# Antibody Fv swaps against a cyanobacterial DUF4327 protein

A tryptophan sits among glutamates, leucines and phenylalanines in the mostly helical site on this target, a DUF4327 family protein from unclassified Cyanobacteriota. The sequence may cover just one domain.

Target: MSQQVAHPMEKFQRQVRSLVQSKLVKPTDSLWKIALLFGEEWSFWKRELEDFGFSMQDPISELLLVETWEEAE

Starting Fv: VH: EVQLVQSGAEVKKPGSSVKVSCKASGGTFSDSAISWVRQAPGQGLEWMGGYRPFTGVPNYAQKFQGRVTITADESTSTAYMELSSLRSEDTAVYYCARDIDEDESPFGFLTYFFAYWGQGTLVTVSS VL: DIQMTQSPSSLSASVGDRVTITCRASQSVYTFLNWYQQKPGKAPKLLIYDTDKLESGVPSRFSGSGSGTDFTLTISSLQPEDFATYYCQQSLGSRSTFGQGTKLEIK

In silico complex, binder last:
């Protein structure tokens, strides 16, 4: 493998961190809370989150704790 | 700096389709969303739809759902907007507009803010 | 789609005046509200993004405020080059709607 590109979930995580920092959501809110903010594109991110083992009832803070997002080679 | 160059003016008959191109130069084409905005003579701006290459999900204004298709060709850095079943009220200047790099925006996956605009393409629909 | 309503539809003002243009959304758009300036014969120009953030190269006499459903663009001291039509634009949920525009004429 040549150079890795930033994982899509890393980019999503940064956007969600920005939402928390701007106080639009709380870290204790469930992942469902951000669905309205992503609109019709939420189905894409919901599927990605579920593929990484998240439940929509999980708190946003659990998403923000992930340190690395690795894809299989 | 990002520049957007659109295809030339078109004259169309009612019932036909039009496909406007928007070639981007500067920056990385796939890193930002692109939208299409139209303006009828003497009227305001009207968002038609947008496309984020990152998610592959197009979004269309309800008014245009079913008549508009927005696509992109990454290999040529060109976006397209096709509007079908043209009517006289579709006479307008059509703009492509592009966001900054979505990775550099704190809300880039949530919003469109149109930092870069094409020169506009006049589409005239007359019988 | 979220409806955006601007007030006033047009106004005339003198150089040096403080001008205020308002924008109301049919439902909360949080802070995802932008402002554009359009001069005759030209493409629109981004002035303010995310309610109150000034785009690079835009004079500091332009400012934005608001949240939720009510937003304001203010020009603190009107200049002759500010003759234009101004648009608000929301983009909640990766969708967008423009207001109908406000035409500003300089006396």

All structures and effects come from computation, not experiment. HC and LC mark the binder's heavy and light chains, each numbered sequentially. Every variant is built on and compared with the incumbent, the best design so far.

## LC S94->D

LC S94->D weakens predicted binding. The CDR-L3 serine hydrogen-bonds to target E41, and the aspartate variant has no reliable pose. Placing one carboxylate beside another probably causes repulsion.

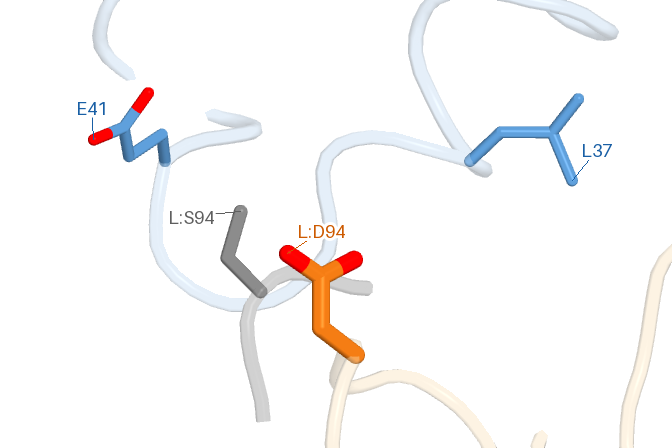
LC S94->D near target L37 and E41, with the old side chain gray, the new one orange and target residues blue. These views use one predicted model apiece and draw its polar contacts as dashes; the text follows the consensus of the predictions, so the two can differ.

## HC D103->N and HC P106->F

Following HC D103->N and P106->F, the modelled complex is less stable. In CDR-H3, D103 forms salt bridges with target K11 and R14, while P106 grazes target Q15 and S18. The variant cannot be placed confidently, so the lost charge and the bulkier, less constrained loop remain unseparated.

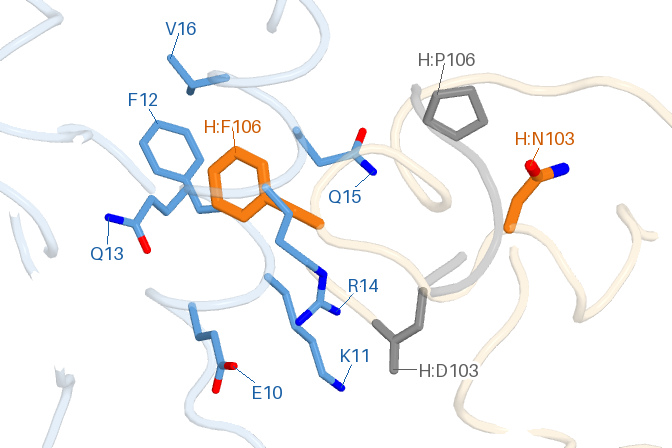
HC D103->N and P106->F laid onto the incumbent's pose, beside target E10 through V16.

## HC R52->F, HC V57->T and HC N59->R

Given HC R52->F, V57->T and N59->R, the Fv is expected to bind worse. These CDR-H2 positions surround target E41: R52 forms a salt bridge, V57 rests against it, and N59 brushes it and target E40. No dependable pose emerges. An arginine at 59 may be unable to replace the one at 52, though no swap is tested alone.

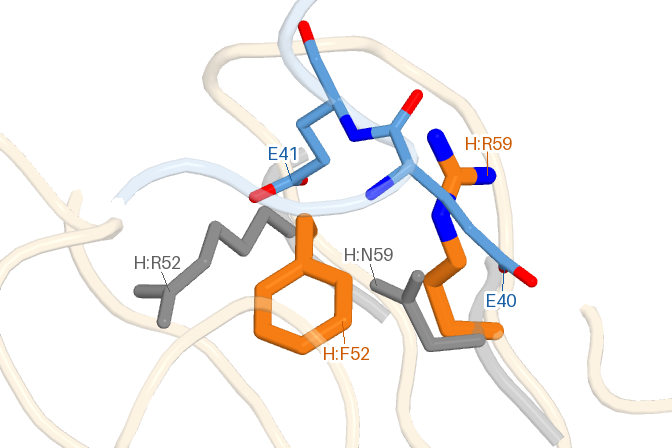
HC R52->F and N59->R laid onto the incumbent's pose, near target E40 and E41.

## HC N59->P and LC F32->S

For HC N59->P with LC F32->S, the predicted verdict is an impaired binder. HC N59 only skims target E40 and E41, whereas LC F32 in CDR-L1 lies against target L24. The variant's placement is uncertain. Proline could distort CDR-H2, and serine gives up a hydrophobic ring.

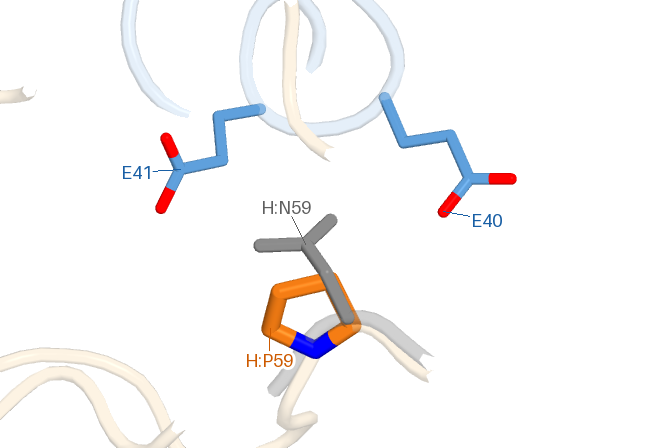
HC N59->P laid onto the incumbent's pose, near target E40 and E41.

## HC F54->Q, HC L110->F and LC Y30->L

Together, HC F54->Q, HC L110->F and LC Y30->L produce tighter predicted binding and become the incumbent. In CDR-H3, F110 keeps the leucine's contacts with target L19, L37 and F38 and also reaches target Q15 and I34, suggesting a better-filled hydrophobic patch.

The other swaps trim contact. HC Q54 stays on target W45 but leaves P8, and LC L30 only grazes target L24 and L37, which the tyrosine covered. Elsewhere, HC E102 pairs with target R14, while the links from HC D103 to target K11 and LC S94 to target E41 lapse. This variant alone cannot assign credit.

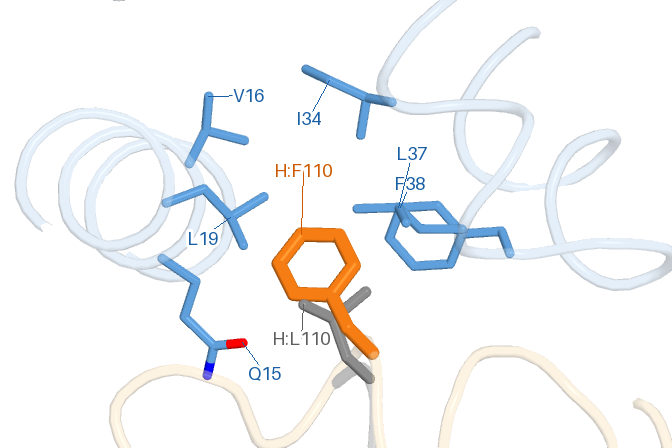
HC L110->F among target Q15, V16, L19, I34, L37 and F38.

## HC V57->I and LC T31->F

Here HC V57->I and LC T31->F raise predicted binding, and both carry forward. HC I57 rests on target E41, which the valine now only skims. In CDR-L1, F31 covers target S22 and L24, where threonine hardly reaches L24. LC L30 also settles onto L24, while HC E102 loses its salt bridge. Both larger side chains plausibly fill gaps.

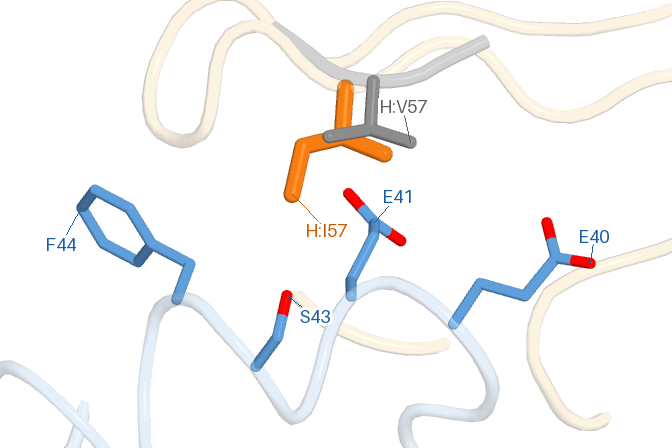
HC V57->I beside target E40, E41, S43 and F44.

## HC F110->D

HC F110->D greatly weakens predicted binding. The ring lies against target L19, L37 and F38, and with aspartate no credible pose is found. Burying a charge among these nonpolar residues is probably very costly.

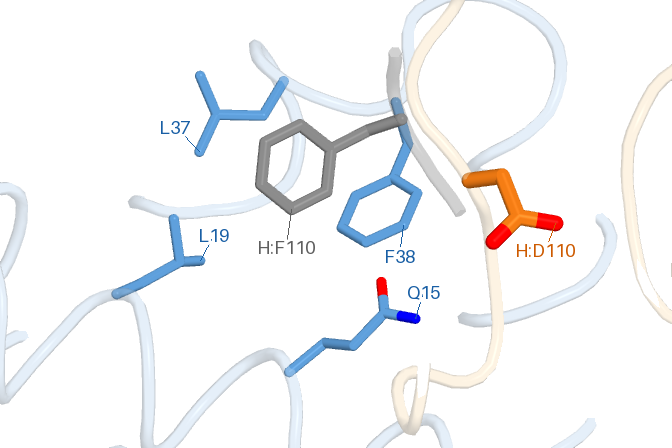
HC F110->D laid onto the incumbent's pose, near target Q15, L19, L37 and F38.

## HC Q54->F, HC F110->L and LC F31->V

Following HC Q54->F, HC F110->L and LC F31->V, the computed complex is less stable. HC F54 adds target K11 to the glutamine's current partners, P8 and W45, and HC L110 keeps the same neighbours as the ring. LC V31, however, leaves target S22 and scarcely meets L24.

LC L30 and F32 also slip off target L24, and HC T55 loses its hydrogen bond to target E41. New contacts from HC I57 to target F44 and HC F107 to target L24 apparently do not compensate.

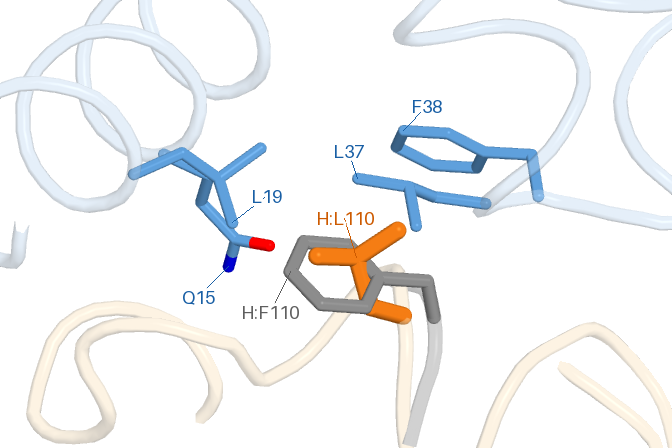
HC F110->L near target Q15, L19, L37 and F38.

## HC D103->N and LC F31->S

With HC D103->N and LC F31->S, the Fv is predicted to bind worse. The aspartate's salt bridges to target K11 and R14 fade to glancing contact. Serine gives up the ring's cover of target S22 and L24, much as valine does. That fits a preference for bulk at LC 31, but either swap could be responsible.

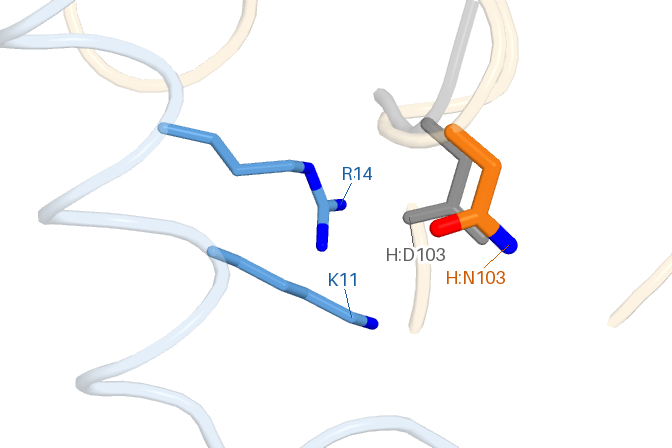
HC D103->N near target K11 and R14.

## LC G93->F

For LC G93->F, the predicted verdict is an improved binder, and it becomes the incumbent. The CDR-L3 glycine only brushes target L37, while phenylalanine lies against target L36, probably burying unused hydrophobic surface. Next door, LC S94 gains a backbone-to-backbone hydrogen bond with target L37 and regains its bond to E41. LC R95 loses its salt bridge to target E40.

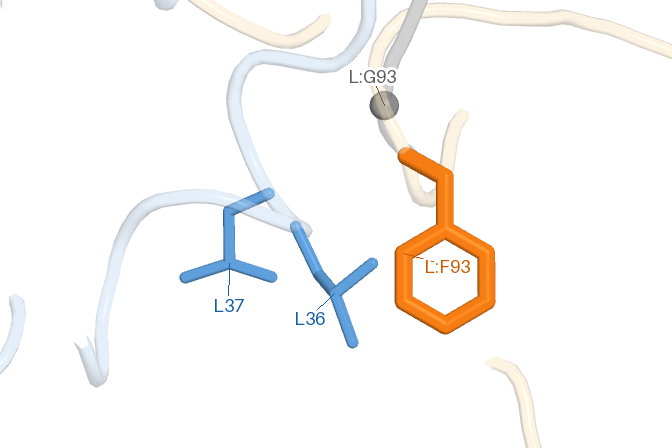
LC G93->F beside target L36 and L37.

## HC S105->D, HC F107->D and HC F109->L

HC S105->D, F107->D and F109->L produce much weaker predicted binding, with a shifted pose. In CDR-H3, D105 loses the serine's backbone hydrogen bond to target Q15. D107 abandons target S18 and L19 and merely skims R14. L109 touches target R14 and Q15, giving up the ring's contacts with K11, F12 and W45 and the backbone bond to Q15.

HC Q54 also leaves target P8 and W45, and HC D31 loses a salt bridge to target K11. HC N59 gains contacts with target E40 and E41, and HC P106 with target R14. Removing both rings likely unseats the loop.

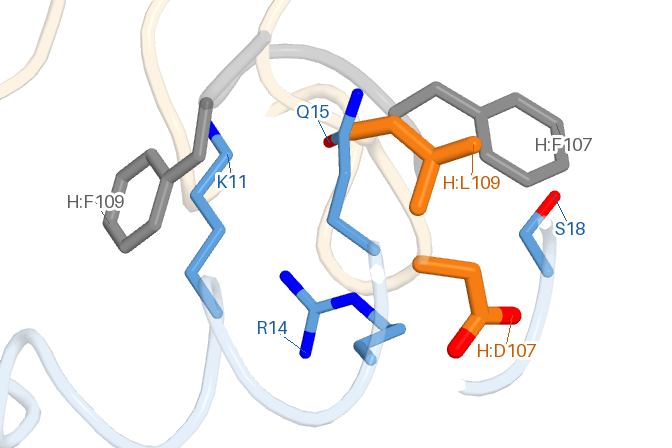
HC F107->D and F109->L near target K11, R14, Q15 and S18, with the old binder laid onto the new pose.

## HC N59->H, HC P106->G and HC F110->Y

Here HC N59->H, P106->G and F110->Y sharply lower predicted binding. In the incumbent, N59 hydrogen-bonds to target E41, P106 grazes target Q15 and S18, and F110 sits on target L19, L37 and F38. The variant has no trustworthy pose. A buried hydroxyl, a floppier loop or a disturbed hydrogen bond could each contribute.

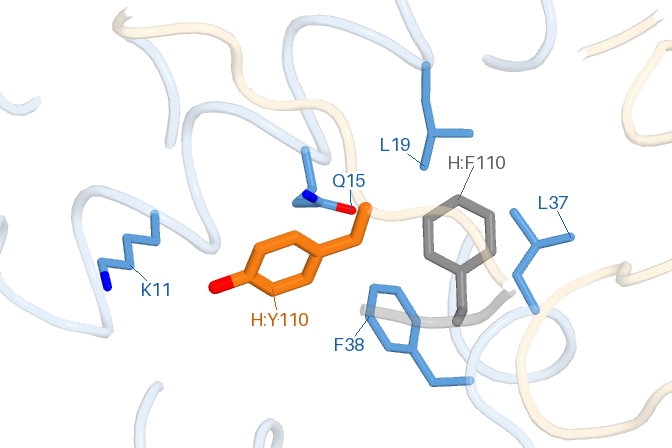
HC F110->Y laid onto the incumbent's pose, near target K11, Q15, L19, L37 and F38.

## HC F110->L

HC F110->L on its own weakens predicted binding. Leucine still meets target L19, L37 and F38, but the backbone hydrogen bonds from HC S105 to target Q15 and LC S94 to target L37 disappear. This isolates a preference for phenylalanine, whose extra volume may help seat the nearby loops.

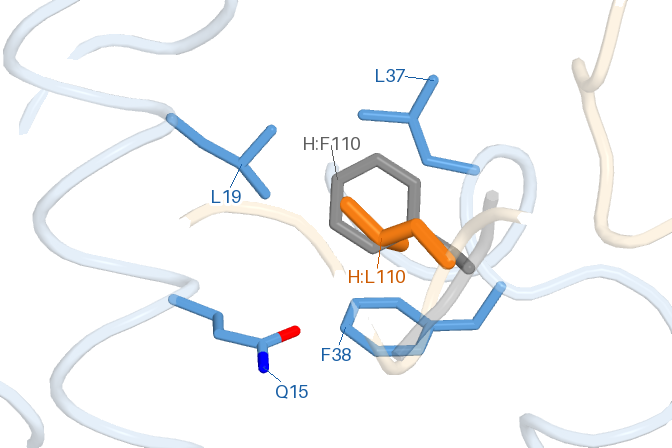
HC F110->L among target Q15, L19, L37 and F38.

## LC F93->T

Following LC F93->T, the modelled complex is far less stable. The ring's contact with target L36 gives way to an unresolved pose. Threonine is smaller and more polar, but since earlier incumbents dock with glycine here, lost packing does not fully explain the drop.

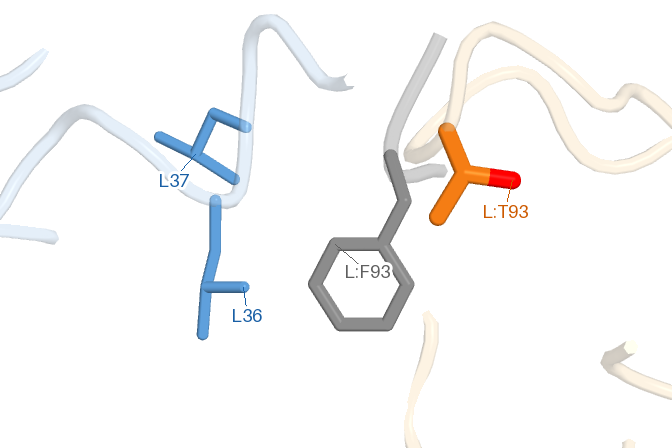
LC F93->T laid onto the incumbent's pose, near target L36 and L37.

## LC S94->G

Given LC S94->G, the Fv is expected to bind about the same, and the incumbent keeps its serine. Glycine loses the hydrogen bonds to target L37 and E41 and only brushes target L37, F38 and G39. Those bonds therefore seem dispensable, which suggests that aspartate's problem here is its charge.

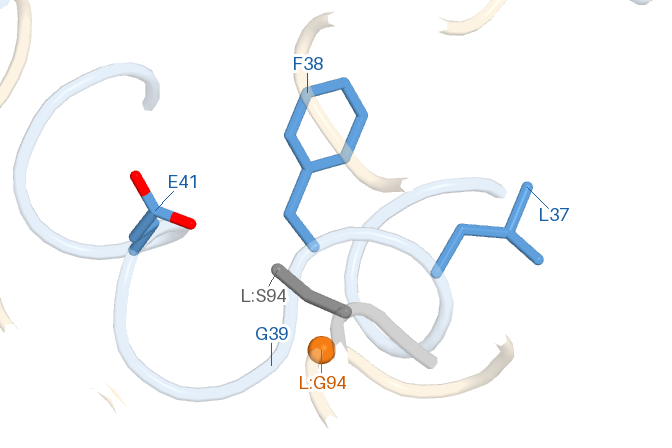
LC S94->G near target L37, F38, G39 and E41.

## HC F107->R

For HC F107->R, the predicted verdict is a severely impaired binder. Phenylalanine covers target S18 and L19, and the arginine variant cannot be docked with confidence. A flexible, charged side chain probably suits this helix face poorly, consistent with the earlier variant carrying aspartate here.

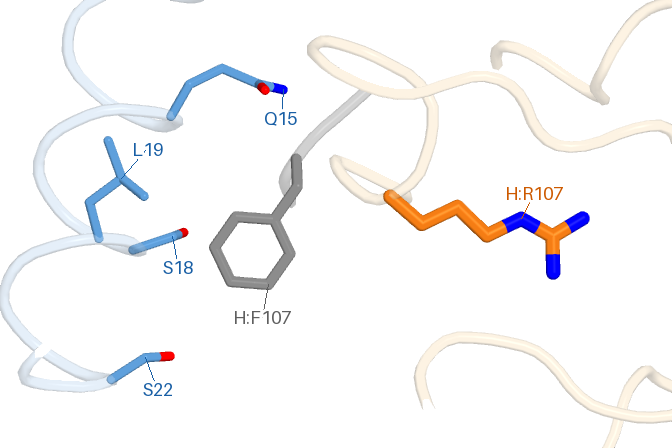
HC F107->R laid onto the incumbent's pose, near target Q15, S18, L19 and S22.

## HC D103->G

HC D103->G produces tighter predicted binding and carries forward. The aspartate's salt bridge to target R14 goes, but HC E104 takes it over, and the backbones of HC G103 and E102 both hydrogen-bond to target Q15. The salt bridge from HC D31 to target K11 and the backbone bond from LC S94 to target L37 are lost. Glycine may let CDR-H3 bend around Q15 in a way that neither aspartate nor asparagine allows.

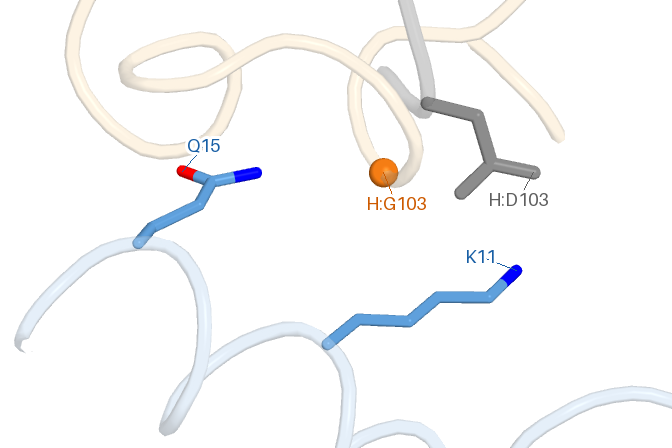
HC D103->G near target K11 and Q15, with the old binder laid onto the new pose.

## The resulting design

The best design carries HC F54->Q, V57->I, D103->G and L110->F, with LC Y30->L, T31->F and G93->F. It is predicted to bind far better than the start, with a confidently modelled interface.

Final Fv: VH: EVQLVQSGAEVKKPGSSVKVSCKASGGTFSDSAISWVRQAPGQGLEWMGGYRPQTGIPNYAQKFQGRVTITADESTSTAYMELSSLRSEDTAVYYCARDIDEGESPFGFFTYFFAYWGQGTLVTVSS VL: DIQMTQSPSSLSASVGDRVTITCRASQSVLFFLNWYQQKPGKAPKLLIYDTDKLESGVPSRFSGSGSGTDFTLTISSLQPEDFATYYCQQSLFSRSTFGQGTKLEIK

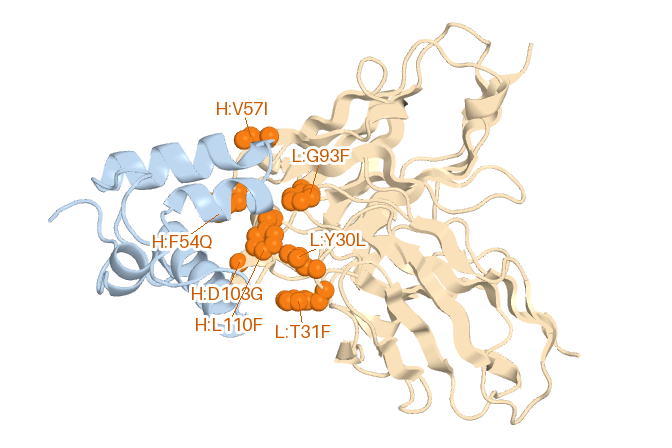
The whole final complex, with the target pale blue, the binder pale orange and side chains that differ from the start as orange spheres.

## What the target wants

The predictions favor aromatic rings on the target's hydrophobic surfaces. Single swaps support HC F110 on target L19, L37 and F38, HC F107 on target S18 and L19, and LC F93 on target L36 and L37. Combined swaps also point to HC F109 on target K11, F12, Q15 and W45, and to LC F31 and F32 on target L24.

Around these rings, the models favor CDR-H3 backbone hydrogen bonds to target Q15, helped by glycine at HC 103, with acidic HC E104 facing target R14. Target E41 is met by basic HC R52, the hydroxyl of HC T55 and aliphatic HC I57, though none is tested alone. LC 94 accepts serine or glycine.

The predictions argue against charge at HC 107 or 110, an acid at LC 94, and smaller side chains in place of these rings.